The target is a bacterial Rrf2 family transcriptional regulator.

Target sequence: MMEFSRQADYAVRAIVELSHRPEGELLHSSEIACNQDIPERYLPTIIRTLARAGIIRTFRGSHGGVSLTNPPADITLREVVEAIDGPLLMNRCQLQPGECRRDNGDKCDIHDFWENLAQDILNELEGVDFSELANAVSL

Starting minibinder, 65 residues: HRRRRTIEEILELIERLRRIIDRYEPAASKSDGHGGEIRFAFDMVRDFLYDLFDRLLAMARRSSQ

The predicted pose of the binder on its target:
């Protein structure tokens, strides 16, 4: 079952927090949790997953922390959600319990409906970057 | 040179996604020849998007504090 998980919500918040900081600034995970109201027990898994996906980098030591790998404008909402929840809207035939019909030369109307709908939604999520999403009122 | 607030961008994304739901719903309602499979797929996507909307709005409420 496809869903937007609580962990993906927290991950989006974490990337928003990092996006508000000067490029290259390291934040400790506790700062991220505090500022974005993320339960600290979820943060190690979220950080590990985002790091595995290449979205953030982690640094050890007393001056360590977390930073974005790329500028916020190059990070999309789609890629953050997919890093946490897995590929969105991709299990075409697996979403049709019991049948995947194939006629020679004919298209499957269910497959085409799903692909068109999924493509339109994924295009919108790909079009949202964290520069836009993390925009804040400036003085 | 005032920047947009995060809530406005979130609301715009939600509205664009809602328009996609609205565009596909008539076809899903007319899918009587497919045993409900198109309706099932549409309902799954719609439910995912409504959950996404709830989470994005919660984030916007926190940012607008």
């Amino acid at each position: 079952m496809m869903e937007f998980s609580r962990q993906a919500d927290y991950a989006v918040r974490a990337i928003v927090e990092l996006s508000h900081r000067p490029e290259g600034e390291l934040l400790h995970s506790s700062e991220i949790a505090c500022n974005q109201d993320i339960p600290e027990r979820y943060l190690p898994t979220i950080i590990r997953t985002l790091a595995r996906a290449g979205i953030i980098r982690t640094f050890r030591g007393s001056h360590g922390g977390v930073s974005l790998t790329n500028p916020p404008a190059d990070i999309t909402l789609r890629e953050v959600v997919e890093a946490i929840d897995g590929p969105l809207l991709m299990n075409r035939c697996q979403l049709q319990p019991g049948e995947c019909r194939r006629d020679n030369g004919d298209k499957c109307d269910i497959h085409d409906f799903w692909e068109n709908l999924a493509q339109d939604i994924l295009n919108e999520l790909e079009g949202v970057d964290f520069s836009e999403l993390a925009n804040a009122v400036s003085l | 040179h005032r920047r947009r607030r995060t809530i406005e961008e979130i609301l715009e994304l939600i509205e664009r996604l809602r328009r996609i739901i609205d565009r596909y719903e008539p076809a899903a309602s007319k899918s009587d020849g497919h045993g409900g499979e198109i309706r099932f797929a549409f309902d799954m996507v719609r439910d995912f998007l409504y959950d996404l909307f709830d989470r994005l709005l919660a984030m916007a409420r926190r940012s607008s504090q």

None of these binders has been made or assayed; all structures and outcomes are computed predictions.

Round 1 makes the edit D51G. In silico, the variant's affinity is about on par with that of the reference, the best design so far, here the starting one. Aspartate and glycine alike only graze target F4 from the binder's second helix, so the side chain appears dispensable. The edit is not kept.

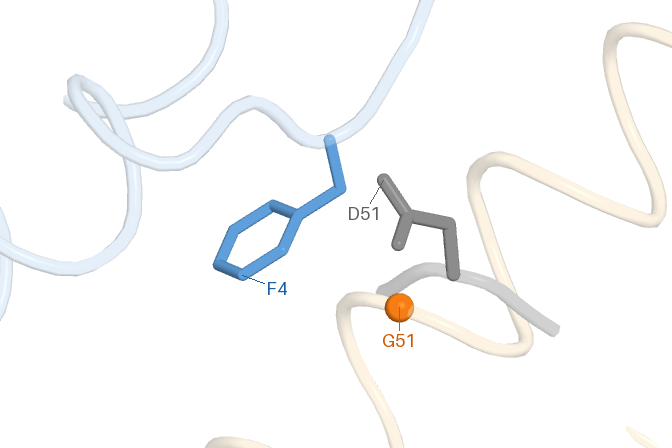
D51G beside target F4, with the old side chain gray, the new one orange and target residues blue. Each close-up shows one of several predicted models, with close polar atoms joined by dashes; the text counts only contacts that most of the models share.

Round 2 pairs R5K with M44Q, and predicted affinity seems much the same as the reference's. Binder position 5 has no lasting target contact either way. Binder M44 skims target M1 and M2, while glutamine skims M2 and R92. Neither edit is retained.

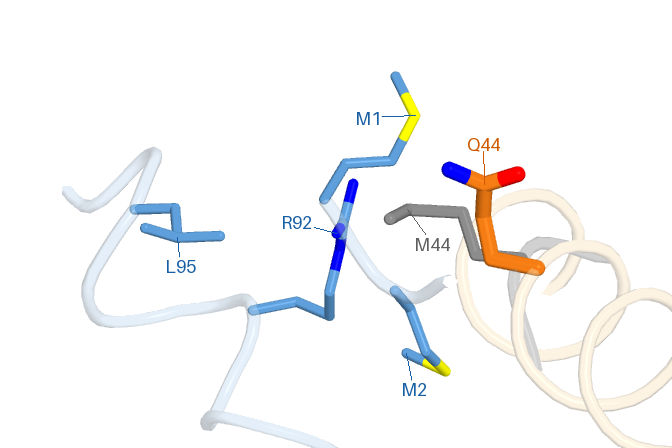
M44Q with target M1, M2, R92 and L95.

In round 3, swapping in A27L is expected to leave an about equally good binder. Both residues rest against target F113 from the first helix, and the larger leucine finds no further partner. The reference stands.

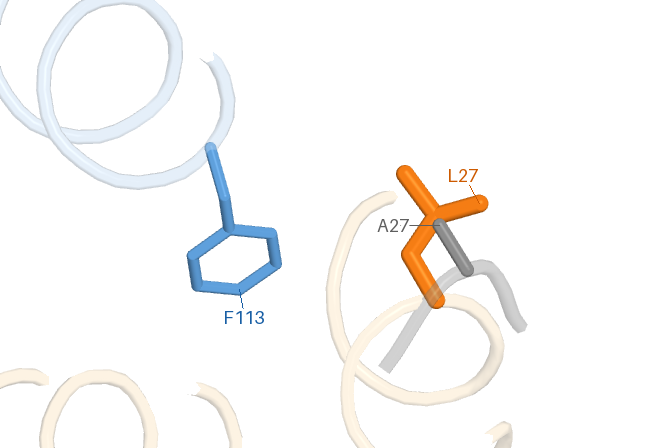
A27L beside target F113.

Round 4 combines A41L and F48Y, which together are predicted to benefit binding. On the second helix, L41 keeps alanine's contact with target W114 and also reaches R92, plausibly filling more space. Binder F48 lies against target M2, E3, F4 and L88, whereas tyrosine meets F4 and D85, a polar neighbor that may suit its hydroxyl. Neither edit can be credited alone, and both enter the new reference.

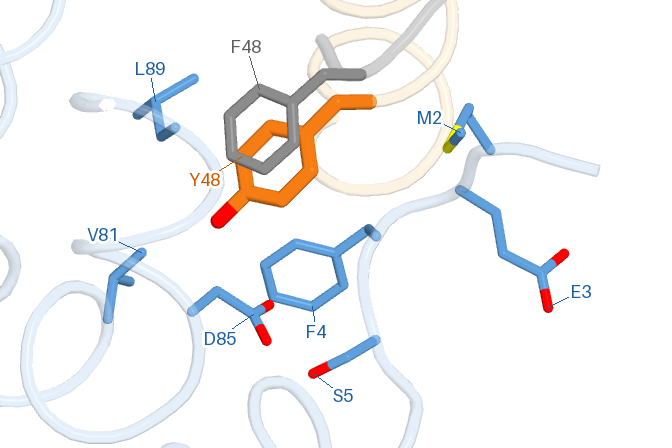
F48Y with target M2, E3, F4, S5, V81, D85 and L89.

The takeaway for R3Q in round 5 is that modelled binding holds roughly steady. Near the binder's N-terminus, both side chains merely brush target N135, so the charge seems to matter little. R3 stays.

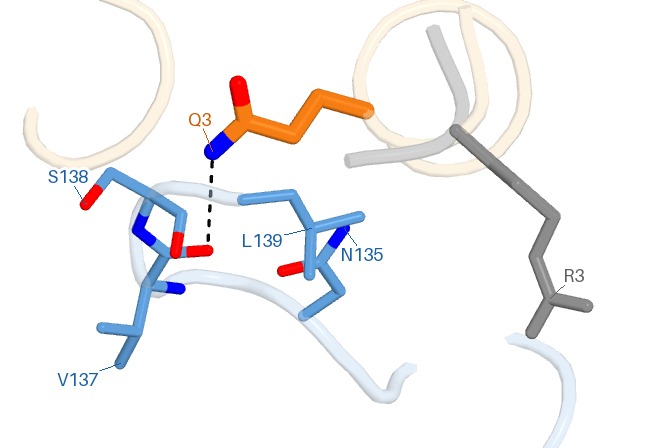
R3Q near target N135, V137, S138 and L139, with the old binder laid onto the new pose.

Round 6 introduces T6Q, and computed affinity is close to the reference's. Binder T6, early in the first helix, touches target N135 and A136. Glutamine keeps the latter contact and hydrogen-bonds to the backbone of target N135, a gain perhaps offset by restraining a flexible side chain. The edit is dropped.

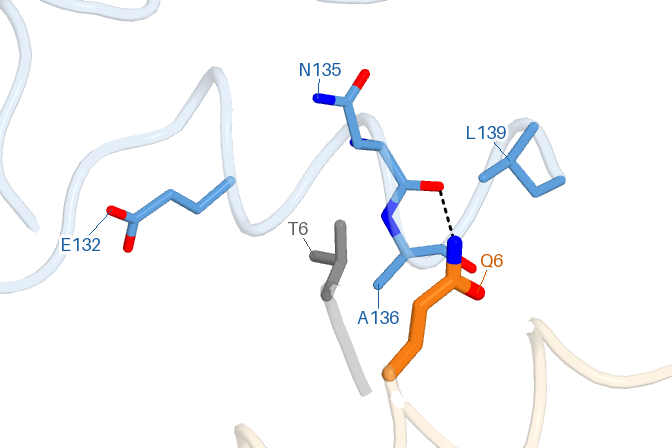
T6Q with target E132, N135, A136 and L139.

With D51Q and L56E in round 7, predicted affinity is far lower than the reference's. Beforehand, binder D51 only grazes target F4 and binder L56 has no consistent target contact; afterward, the binder cannot be placed reliably. The old contacts do not explain the loss. A charge at position 56 might disturb the binder's own helix packing, but that edit is not isolated. Both are discarded.

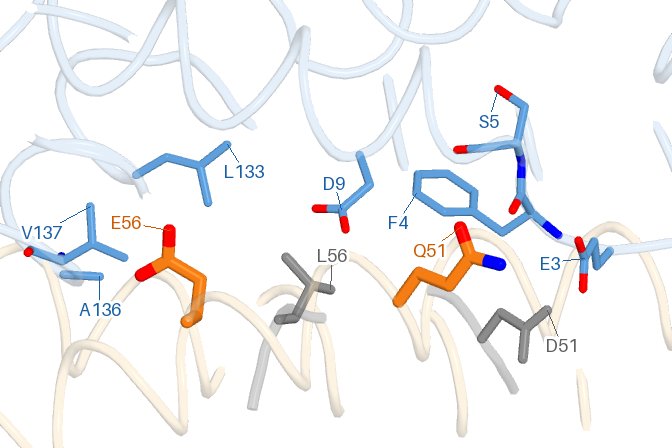
D51Q and L56E laid onto the earlier design's pose, near target F4, D9, L133 and V137.

In round 8, swapping in E37L and F42M is expected to leave a weaker binder. These second-helix positions keep their respective target partners, I110 and F113, but binder A27 loses touch with the latter. Removing an aromatic ring may loosen the cluster around target F113, although E37L could also be responsible. The reference is unchanged.

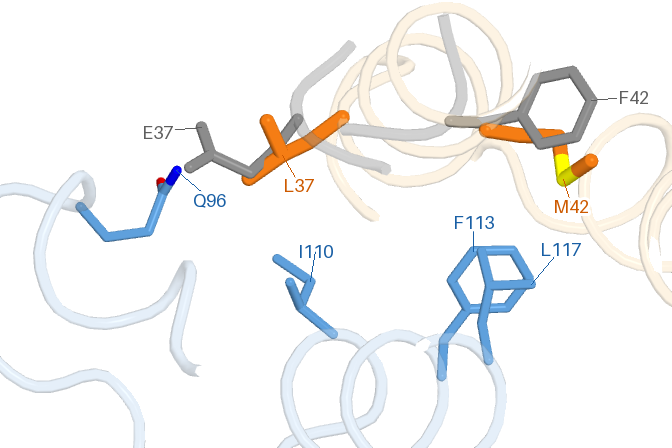
E37L and F42M with target Q96, I110, F113 and L117.

For modelled binding, L13I in round 9 is essentially neutral. On the first helix, leucine contacts target E124 and V128, and isoleucine contacts V128 and E132. Binder L17 meanwhile trades target I121 for L125. The similar hydrophobic side chain seems simply to redistribute the packing, and L13 stays.

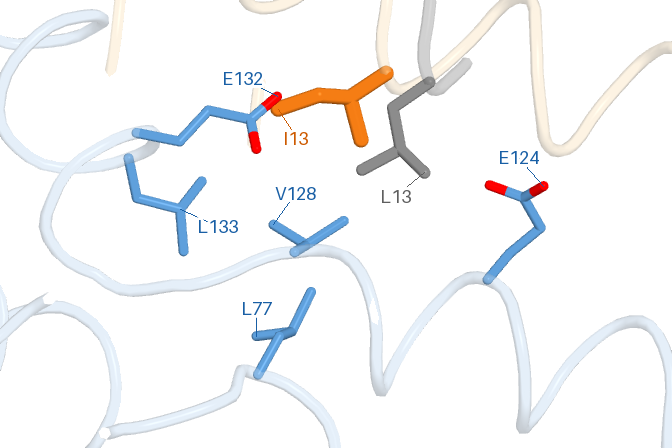
L13I with target L77, E124, V128, E132 and L133.

The takeaway for M44F with L52E in round 10 is that predicted binding deteriorates sharply. In the reference's second helix, M44 meets target R92 and L52 lies against target F4; the variant has no dependable bound arrangement. A carboxylate is a poor partner for a phenyl ring, making L52E a plausible cause, but the bulk of M44F cannot be excluded. Neither is kept.

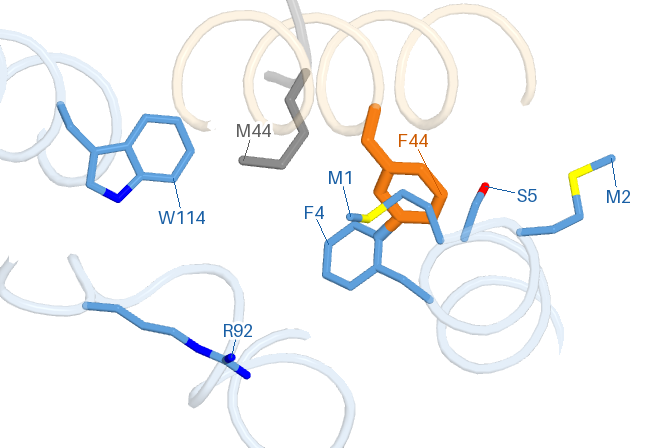
M44F with target M1, M2, F4, S5, R92 and W114.

Round 11 makes the edit A60M, and in silico affinity is about level with the reference's. Late in the second helix, alanine has no regular partner, whereas methionine reaches target A136. This peripheral contact apparently adds little, and the edit is set aside.

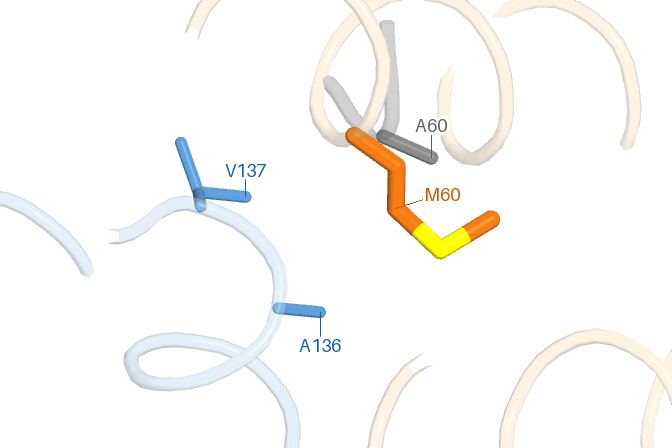
A60M beside target A136 and V137.

With I20N in round 12, computed affinity is much lower than the reference's. Binder I20 sits on the first helix against target D120 and I121. Asparagine gives up both contacts and hydrogen-bonds to target E124. An exposed hydrogen bond competes with water and probably cannot repay the lost nonpolar packing. I20 remains.

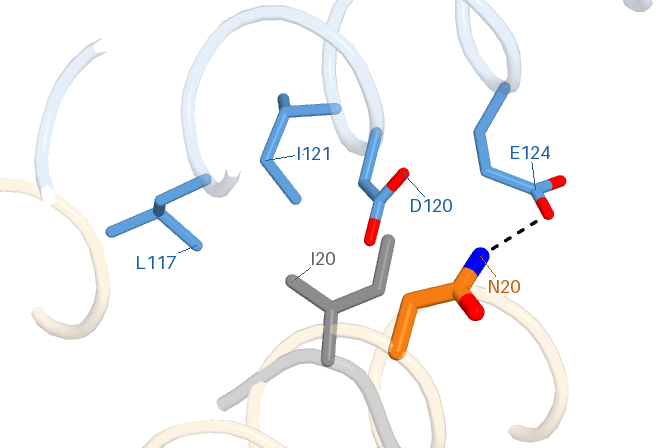
I20N with target L117, D120, I121 and E124.

In round 13, swapping in I38K is expected to give a stronger binder. Near the start of the second helix, isoleucine contacts target D109, I110 and F113. Lysine preserves these contacts and adds a salt bridge to target D109, suggesting that its methylene chain supplies the packing while its tip complements the acid. Binder T6 and E37 also gain hydrogen bonds to the target backbone, at N135 and Q94 respectively. This variant becomes the reference.

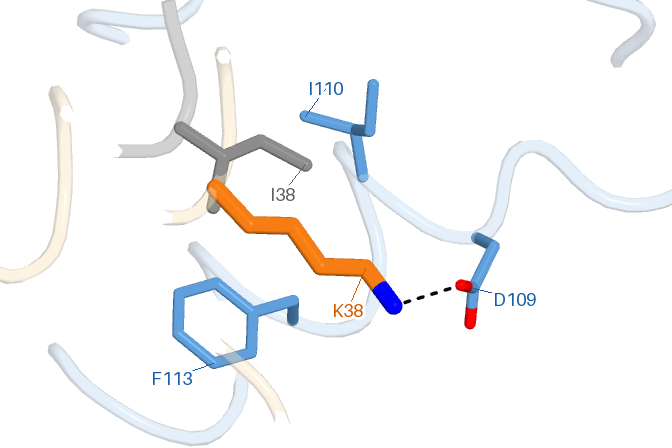
I38K with target D109, I110 and F113.

Round 14 couples the reversion K38I with L56I, a pair predicted to be strongly detrimental to binding. Binder I38 still touches target I110 and F113, but the salt bridge to D109 disappears. Binder position 56 shifts from grazing target L133 to grazing L77. Losing the lysine probably explains part of the decline, given round 13, and the size of the drop suggests that L56I contributes too. Both edits are rejected.

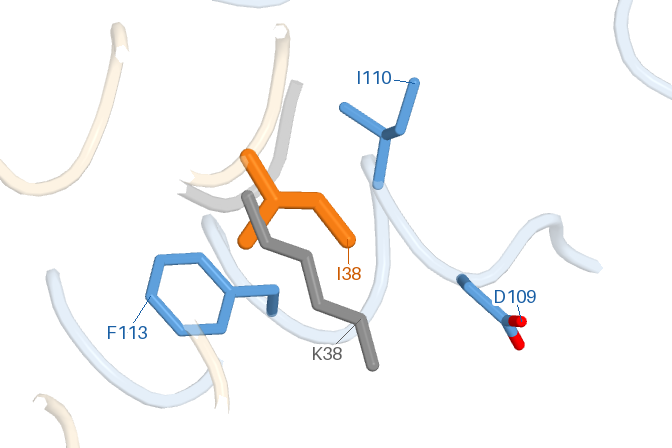
K38I with target D109, I110 and F113.

The takeaway for L17H in round 15 is that modelled binding deteriorates severely. Binder L17 nestles against target I121 and E124 from the middle of the first helix. With histidine, the complex is too uncertain to assign contacts. A rigid, polar ring presumably fits poorly beside the aliphatic target I121. L17 is retained.

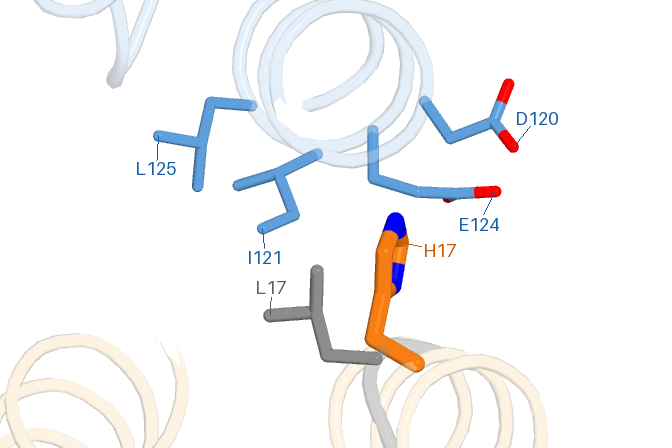
L17H laid onto the earlier design's pose, with target D120, I121, E124 and L125.

Round 16 brings R16K and H34N, and in silico affinity roughly matches the reference's. Binder K16 still touches target E124 but lacks arginine's salt bridge. In the binder's loop, N34 contacts target L95 and I110 just as histidine does. Neither that bridge nor the histidine ring appears essential, and the reference stands.

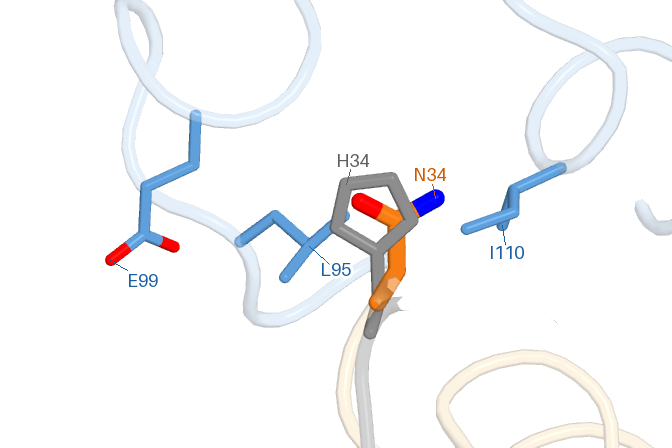
H34N with target L95, E99 and I110.

With T6N in round 17, predicted affinity seems about the same as the reference's. Binder T6 now contacts target N135 and A136 and hydrogen-bonds to their backbone, while asparagine keeps only the packing against A136. As in round 6, hydrogen bonding here appears to count for little. The edit is not adopted.

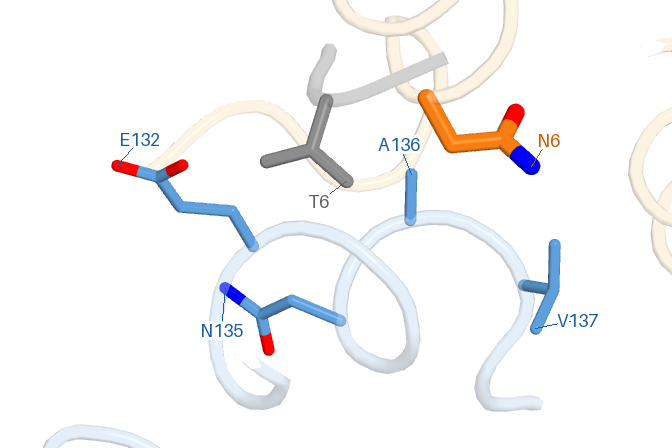
T6N with target E132, N135, A136 and V137.

The best design overall is the round 13 variant, which carries I38K, A41L and F48Y. It is predicted to bind far better than the starting design, and its interface is modelled with confidence.

Final sequence: HRRRRTIEEILELIERLRRIIDRYEPAASKSDGHGGEKRFLFDMVRDYLYDLFDRLLAMARRSSQ

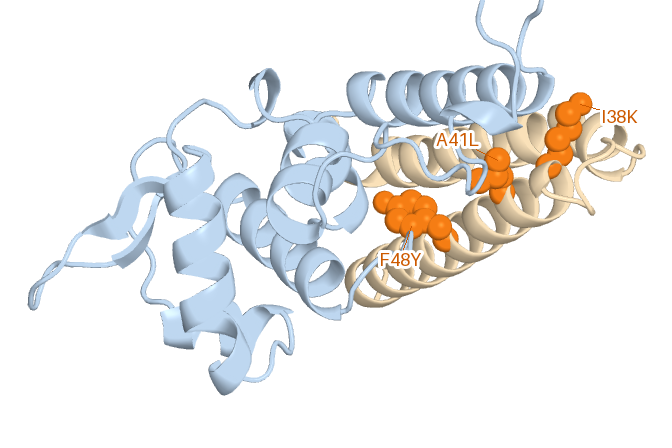
The final complex, with the target pale blue, the binder pale orange and the side chains from I38K, A41L and F48Y as orange spheres.

The predictions favor a hydrophobic face spanning both binder helices, bordered by charges that complement the target's acids. On the first helix, they favor aliphatic side chains at positions 17 and 20, against target I121. Binder Y24 lies along target F113, N116, L117 and D120, and binder R23 forms a salt bridge with that aspartate, though neither position is varied.

On the second helix, they favor lysine at 38, which pairs with target D109 while covering I110 and F113. They also favor the combination of leucine at 41, against target R92 and W114, and tyrosine at 48. In the final model this tyrosine contacts target M2, E3, F4 and L88, so its earlier contact with D85 is uncertain. Evidence from paired edits supports keeping binder F42 aromatic beside target F113, binder L52 nonpolar beside target F4, and binder L56 unchanged.

The clearest thing to avoid is a polar side chain at binder position 17 or 20, even one that gains a hydrogen bond. The edits tried near the binder's ends, at positions 3, 5, 6 and 60, leave predicted binding about where it is.